# Designing a minibinder against glucose-1-phosphate adenylyltransferase

The target is a bacterial glucose-1-phosphate adenylyltransferase, an enzyme of glycogen synthesis, and the sequence used may cover just one domain.

Target sequence: MGADYYQTLDDMRQDLKNGIPRVGIGEGSVIRRAIIDKNARIGNGARLLNEAGTVEAESEDKSYYIRDGIIIVPKNAVIKDGTVI

Starting binder, 93 residues: DNYYEDVIGIDYDEKKKLYTIEIYFDKKYKNFTRIIFKKIKKGNKEEVKIYALEYPSKEAFKESKKFLKKNFKILKKLHKDDKKLFKELEKKI

The site centred on an exposed strand edge, within target residues S29 to K38. The binder's first strand paired with it through backbone hydrogen bonds, while its first helix covered target I35, I70 and I72.

All structures and binding outcomes here were predicted computationally, not measured. Each candidate was built on the current lead and compared with it. Substitutions always refer to the binder.

## 1. N2->F and I50->A

Loop residue N2 hydrogen-bonded to the backbone of target G26, G28 and S29, while I50 had no stable contact. Predicted affinity decreased sharply. F2 lay against target E27 and G28, and A50 met target Y6. A phenyl ring cannot replace the amide's hydrogen bonds, a plausible cost, though A50 may have contributed.

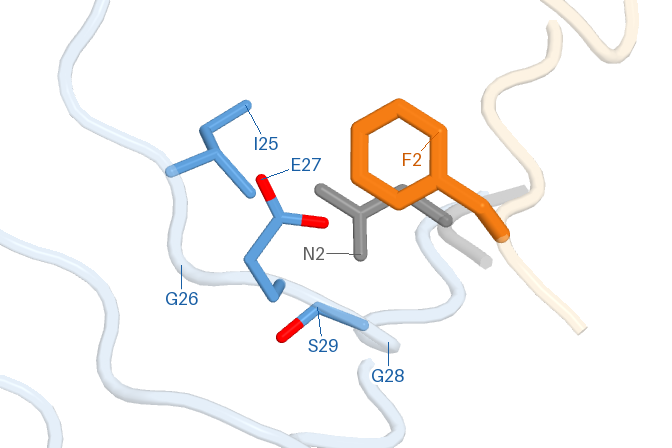
N2->F near target I25 to S29, with the old side chain gray, the new one orange and target residues blue. In every panel, a dashed line is a polar contact in that particular model; the text follows the consensus of the predictions, so the two can differ.

## 2. E5->Q and I74->M

E5 paired with the target strand and rested against its R32; helix residue I74 touched target I35, R67, I70 and I72. The model rated this candidate less likely to bind. Q5 kept the contacts but lacked the charge, and M74 lost target I70. Either weaker attraction to the arginine or a poorer hydrophobic fit could be responsible.

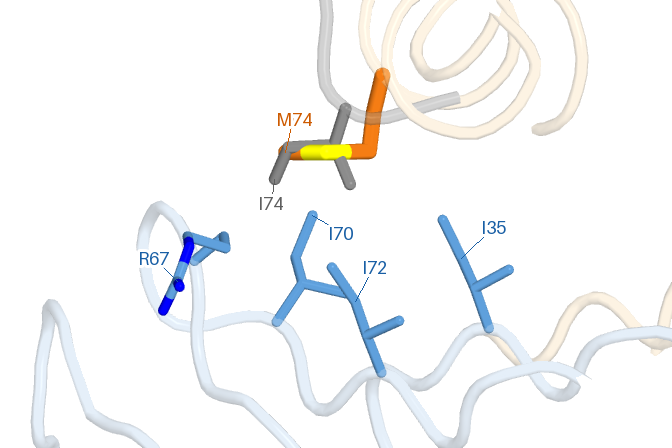
I74->M with target I35, R67, I70 and I72.

## 3. I50->L and I74->V

I50, in the fourth strand, made no regular contact, whereas I74 covered the hydrophobic patch around target I70. Predicted affinity fell steeply. L50 stayed off the interface, and V74 retained only target I35. Valine was probably too short to span the patch.

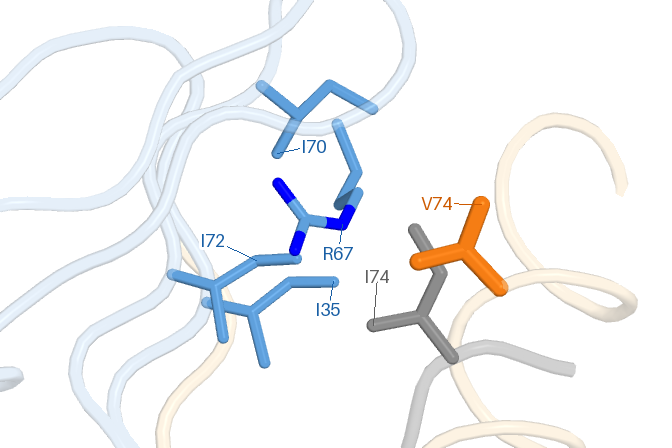
I74->V with target I35, R67, I70 and I72.

## 4. D1->E and L85->S

D1 grazed target G28 and S29, and L85, in the second helix, lay away from the interface. Predicted affinity increased, and this candidate became the current lead. The contacts were essentially unchanged and do not explain the gain.

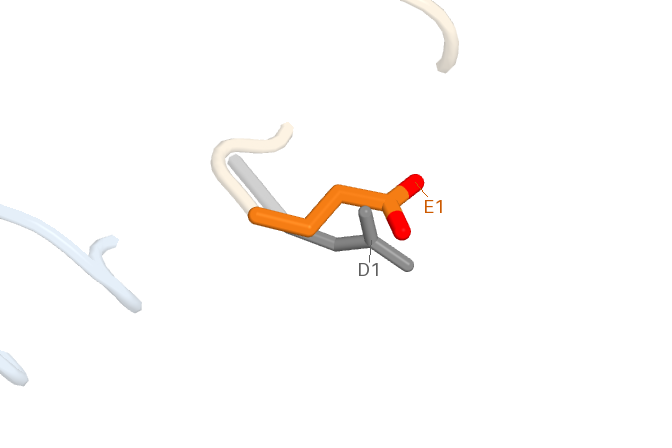
D1->E, with no target residue close enough to draw.

## 5. I8->F and E54->Q

I8 paired with the backbone of target A34 and I36 and leaned on target I35, while E54 touched target L16. By the model, binding became much less likely, and the binder could not be placed reliably. A bulky ring may have crowded the strand pairing, but its effect was not separated from that of Q54.

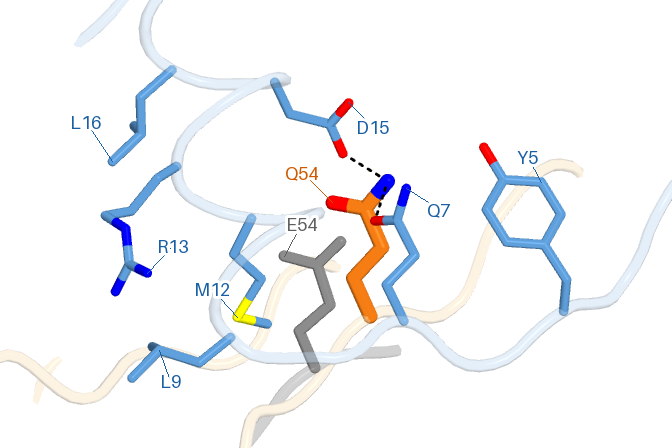
E54->Q with target Y5, Q7, L9, M12, R13, D15 and L16.

## 6. E5->N and D11->N

E5 lay against target R32, and D11 only brushed target R22 and K38. A large decrease in predicted affinity followed. N5 preserved the strand pairing and N11 met target K38, but binder contacts with target L16, P21 and R22 were lost elsewhere. Removing acids beside basic target residues probably weakened the attraction.

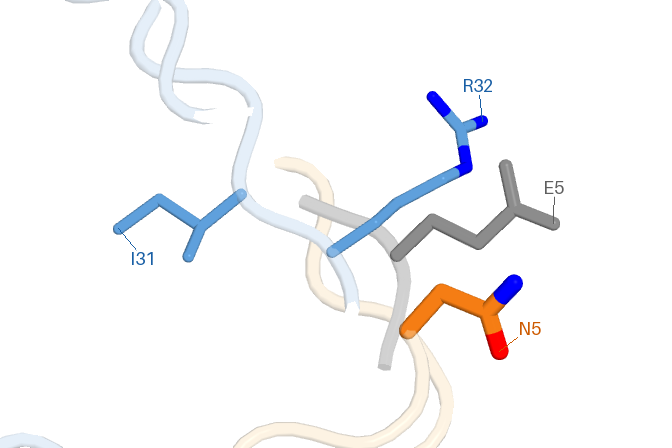
E5->N with target I31 and R32.

## 7. D6->N and D82->N

D6 paired with the backbone of target R33 and A34 and lay against the arginine; loop residue D82 had no lasting contact. This candidate was more likely to bind, by the model, and took over as the current lead. N6 kept the same contacts. Binder I10 gained target D37, while binder E14 lost a salt bridge to target K38. Less negative charge near target D37 might have helped, but the cause was unclear.

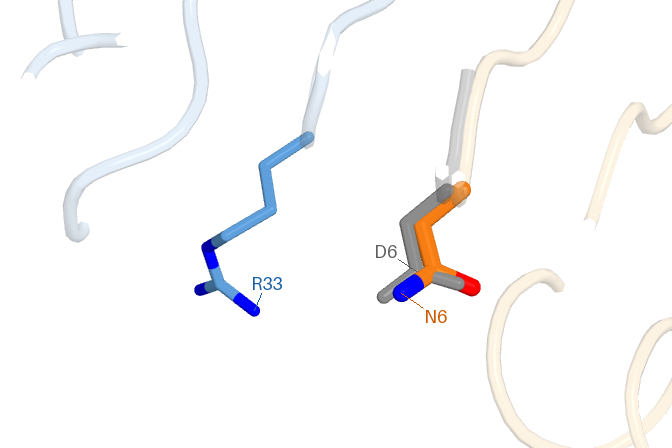
D6->N with target R33.

## 8. L53->K and Y55->L

L53 lightly touched target Y5 and Y6, and Y55 made no consistent contact. Predicted affinity decreased. Neither new residue engaged the target. Binder D11 lost its salt bridge to target R22, and binder K70 approached the like-charged target R33, suggesting an indirect cost.

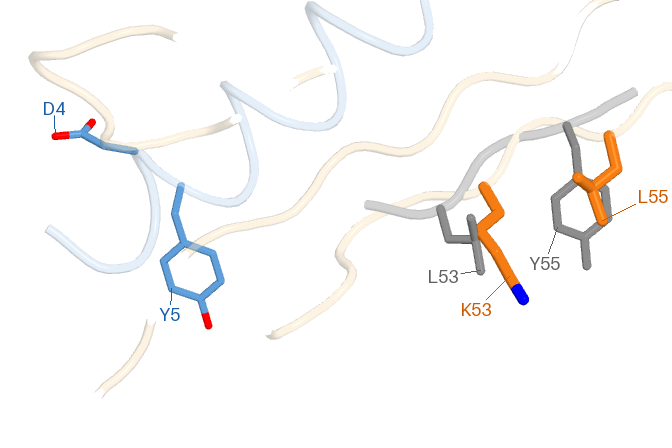
L53->K and Y55->L with target D4 and Y5.

## 9. E5->Y and R34->I

E5 sat in the paired strand beside target R32, while binder R34, in the third strand, hydrogen-bonded to the backbone of target M12. The model found binding far less likely and gave no dependable arrangement of the complex. Every candidate that replaced E5 fared worse, hinting that its charge mattered, though each carried another substitution.

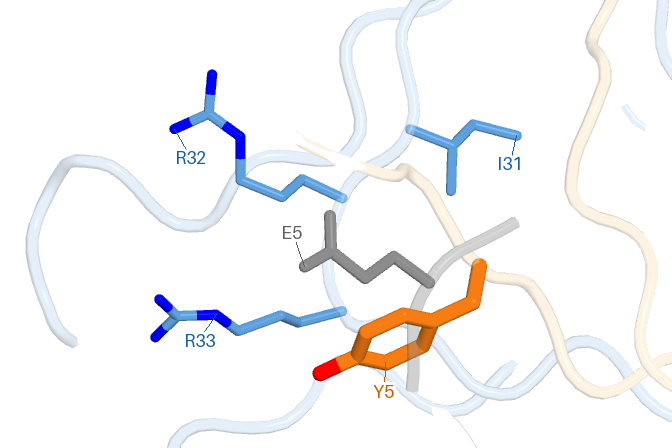
E5->Y with target I31, R32 and R33.

## 10. E1->S and Y12->M

E1 skimmed target G28 and S29, and Y12 made a backbone hydrogen bond to target K38. Predicted affinity dropped substantially. S1 gained a backbone hydrogen bond to target E27, but M12 of the binder only grazed target K38, and the first helix lost some contact with target I35 and D37. The far end of the paired strand may have loosened.

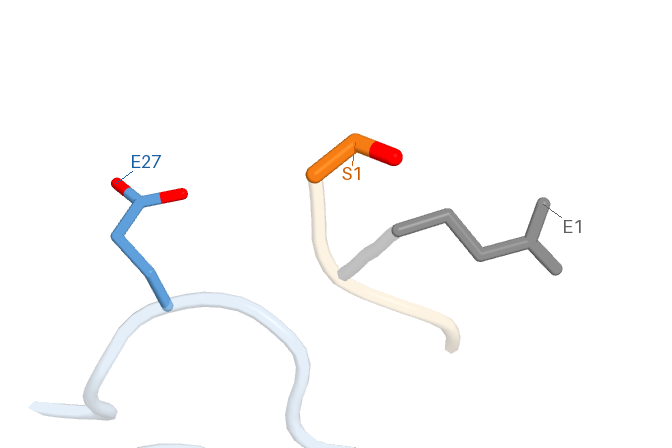
E1->S with target E27.

## 11. D11->E and L75->E

D11 formed a salt bridge with target R22, and helix residue L75 rested on target I35. The result was much less likely to bind, by the model. E11 touched target P21, R22 and V23 without the salt bridge. E75 gave up the hydrophobic contact and sat near target D37, where repulsion probably added to the cost.

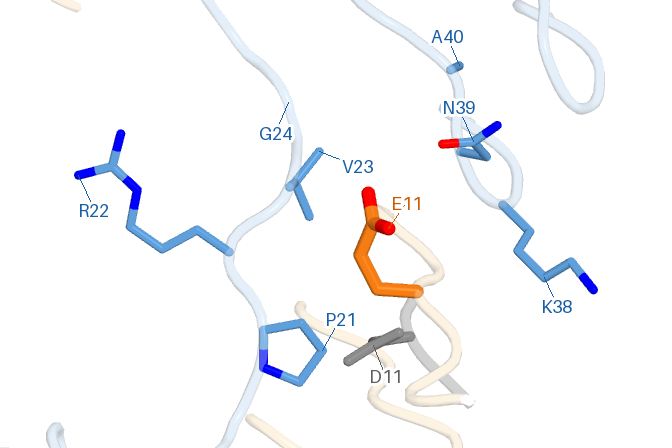
D11->E with target P21 to G24 and K38 to A40.

## 12. N2->Q and R34->H

N2 hydrogen-bonded to the backbone of target G28 and S29, and binder R34 to that of target M12. Predicted affinity was about unchanged, and the current lead stayed. Q2 kept the bond to target G28 and also touched E27, while H34 lay against target M12 and L16. The new contacts may have offset the lost ones.

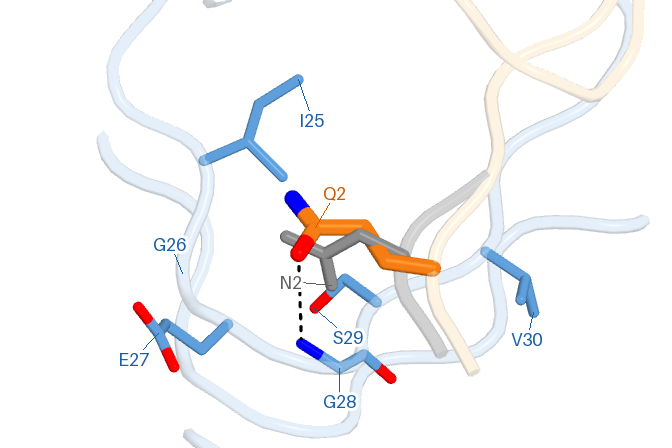
N2->Q with target I25 to V30.

## 13. N2->S and L53->I

N2 bonded to the target's G28 and S29, while L53 was at the fringe of target Y5 and Y6. Here predicted affinity decreased greatly. S2 bonded only to target G28, and I53 met target L9, M12 and Q14. Since glutamine had been tolerated with the same hydrogen bond, serine's shorter reach or the rearrangement around I53 may have been the problem.

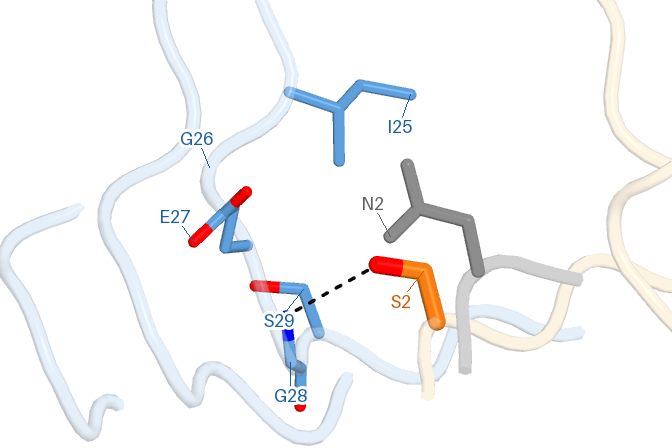
N2->S with target I25 to S29.

## 14. Y24->I and H79->Y

Y24, in the second strand, touched target P21, and H79 hydrogen-bonded to target D37. The model judged binding far less likely and left the binder's position uncertain. Tyrosine may have been too long to reproduce the histidine's bond, although losing the ring at position 24 could also have mattered.

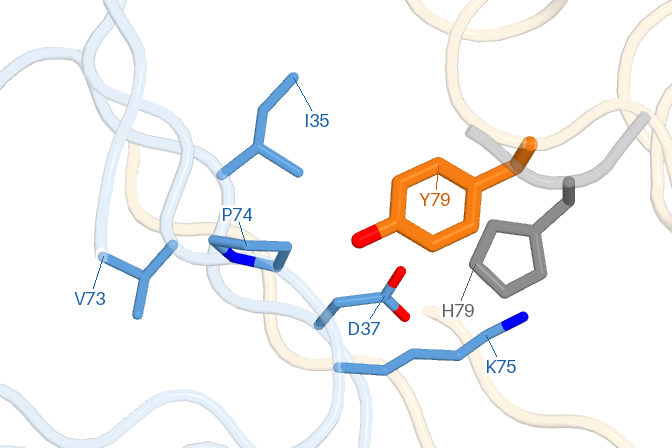
H79->Y laid onto the earlier design's pose, with target I35, D37, V73, P74 and K75.

## 15. Y4->A and I8->T

Y4 covered target P21, I25 and I31, and I8 touched target I35. Predicted affinity decreased by a wide margin. A4 scarcely reached target I31, and T8 kept its backbone bonds but lost target I35. Backbone pairing apparently needed hydrophobic side chains to support it.

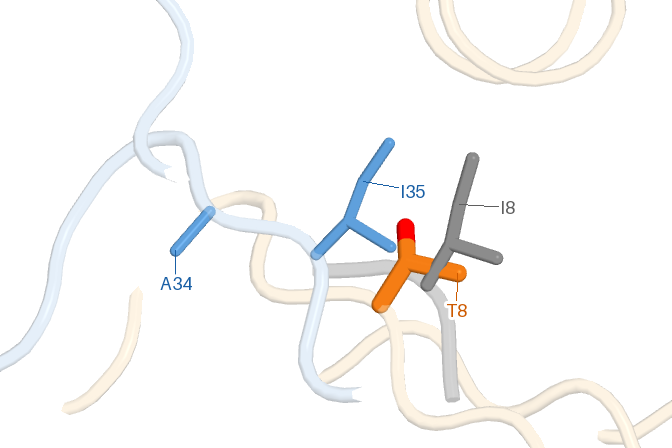
I8->T with target A34 and I35.

## 16. G9->F and Y29->K

G9, in the paired strand, had only faint contact with target V23 and I36, as did loop residue Y29 with target G19. Predicted affinity increased, making this the current lead. The binder shifted, with F9 settling against target R22, I25 and I36 and binder E22 forming a salt bridge to target R22. K29 made no persistent contact. The ring probably filled space that glycine had left empty, although it was not tested alone.

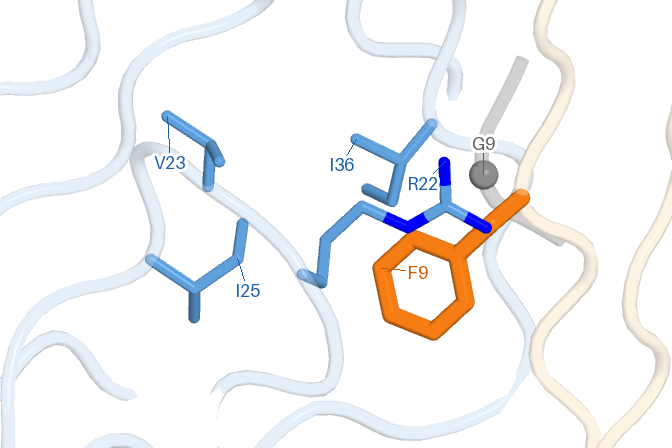
G9->F with target R22, V23, I25 and I36.

## 17. E22->F and L78->F

E22 formed a salt bridge with target R22, and helix residue L78 touched target D37 and I72. Binding was much less likely, by the model. The binder moved: F22 met target P21, F78 reached target Y65, I72 and P74, and binder F9 lost target R22. Added bulk and the missing salt bridge may both have displaced it.

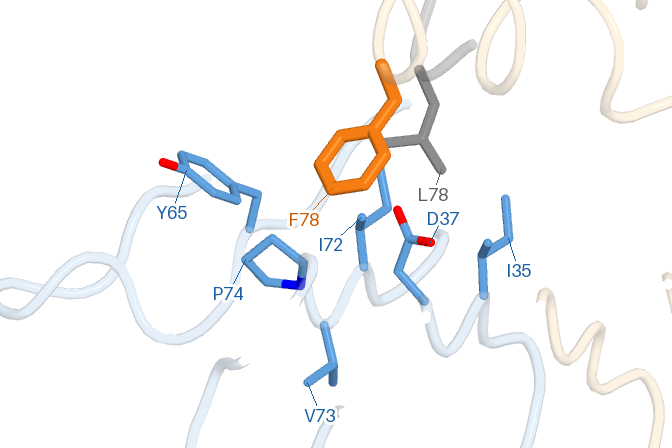
L78->F with target I35, D37, Y65, I72, V73 and P74.

## 18. I8->L and L78->A

I8 lay against target I35, and L78 against target D37 and I72. Predicted affinity decreased markedly. L8 kept its predecessor's contacts, but A78 retained only target I72, and binder F67 lost target R33 and I70. Alanine may have underfilled the helix interface, or leucine may have suited the strand less than the β-branched isoleucine.

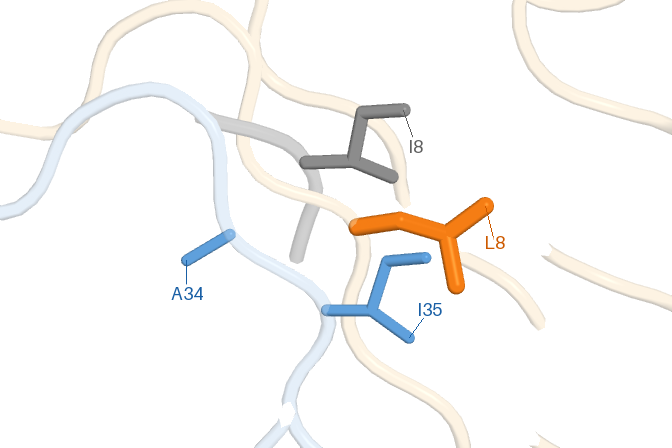
I8->L with target A34 and I35.

## The final design and what the target wants

Candidate 16 was the best overall, carrying D1->E, D6->N, G9->F, Y29->K, D82->N and L85->S. By the model, it was far more likely to bind than the start, and its interface was predicted with confidence.

Final sequence: ENYYENVIFIDYDEKKKLYTIEIYFDKKKKNFTRIIFKKIKKGNKEEVKIYALEYPSKEAFKESKKFLKKNFKILKKLHKDNKKSFKELEKKI

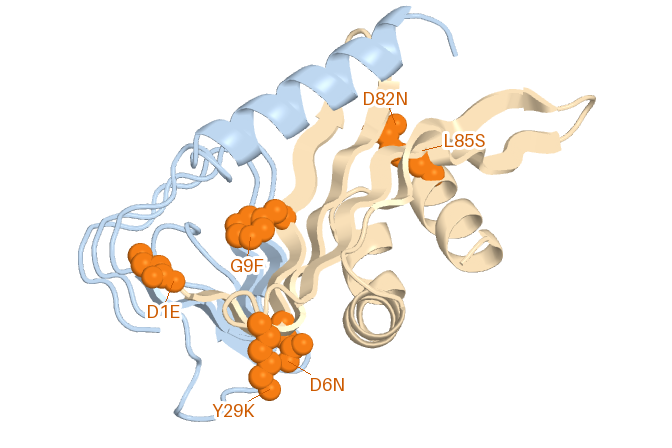
The final complex, with the target pale blue, the binder pale orange and side chains that differ from the start as orange spheres.

Substitutions came in pairs, so preferences at single positions remain inferences. The predictions favored a binder strand paired along target S29 to K38 and supported by hydrophobic side chains: Y4 against target I25 and I31, I8 against target I35, and F9 against target I25 and I36. On the helix, they favored medium-sized aliphatic residues, with I74, L75 and L78 covering target I35, I70 and I72.

Around that core, the predictions favored an amide at binder position 2 for the target's glycine-rich loop, E5 opposite target R32, D11 and E22 opposite target R22, and H79 opposite target D37. They disfavored shrinking the hydrophobic residues, putting aromatic rings at positions 8 or 78, removing the acids that faced target R22 and R32, and placing an acid near target D37.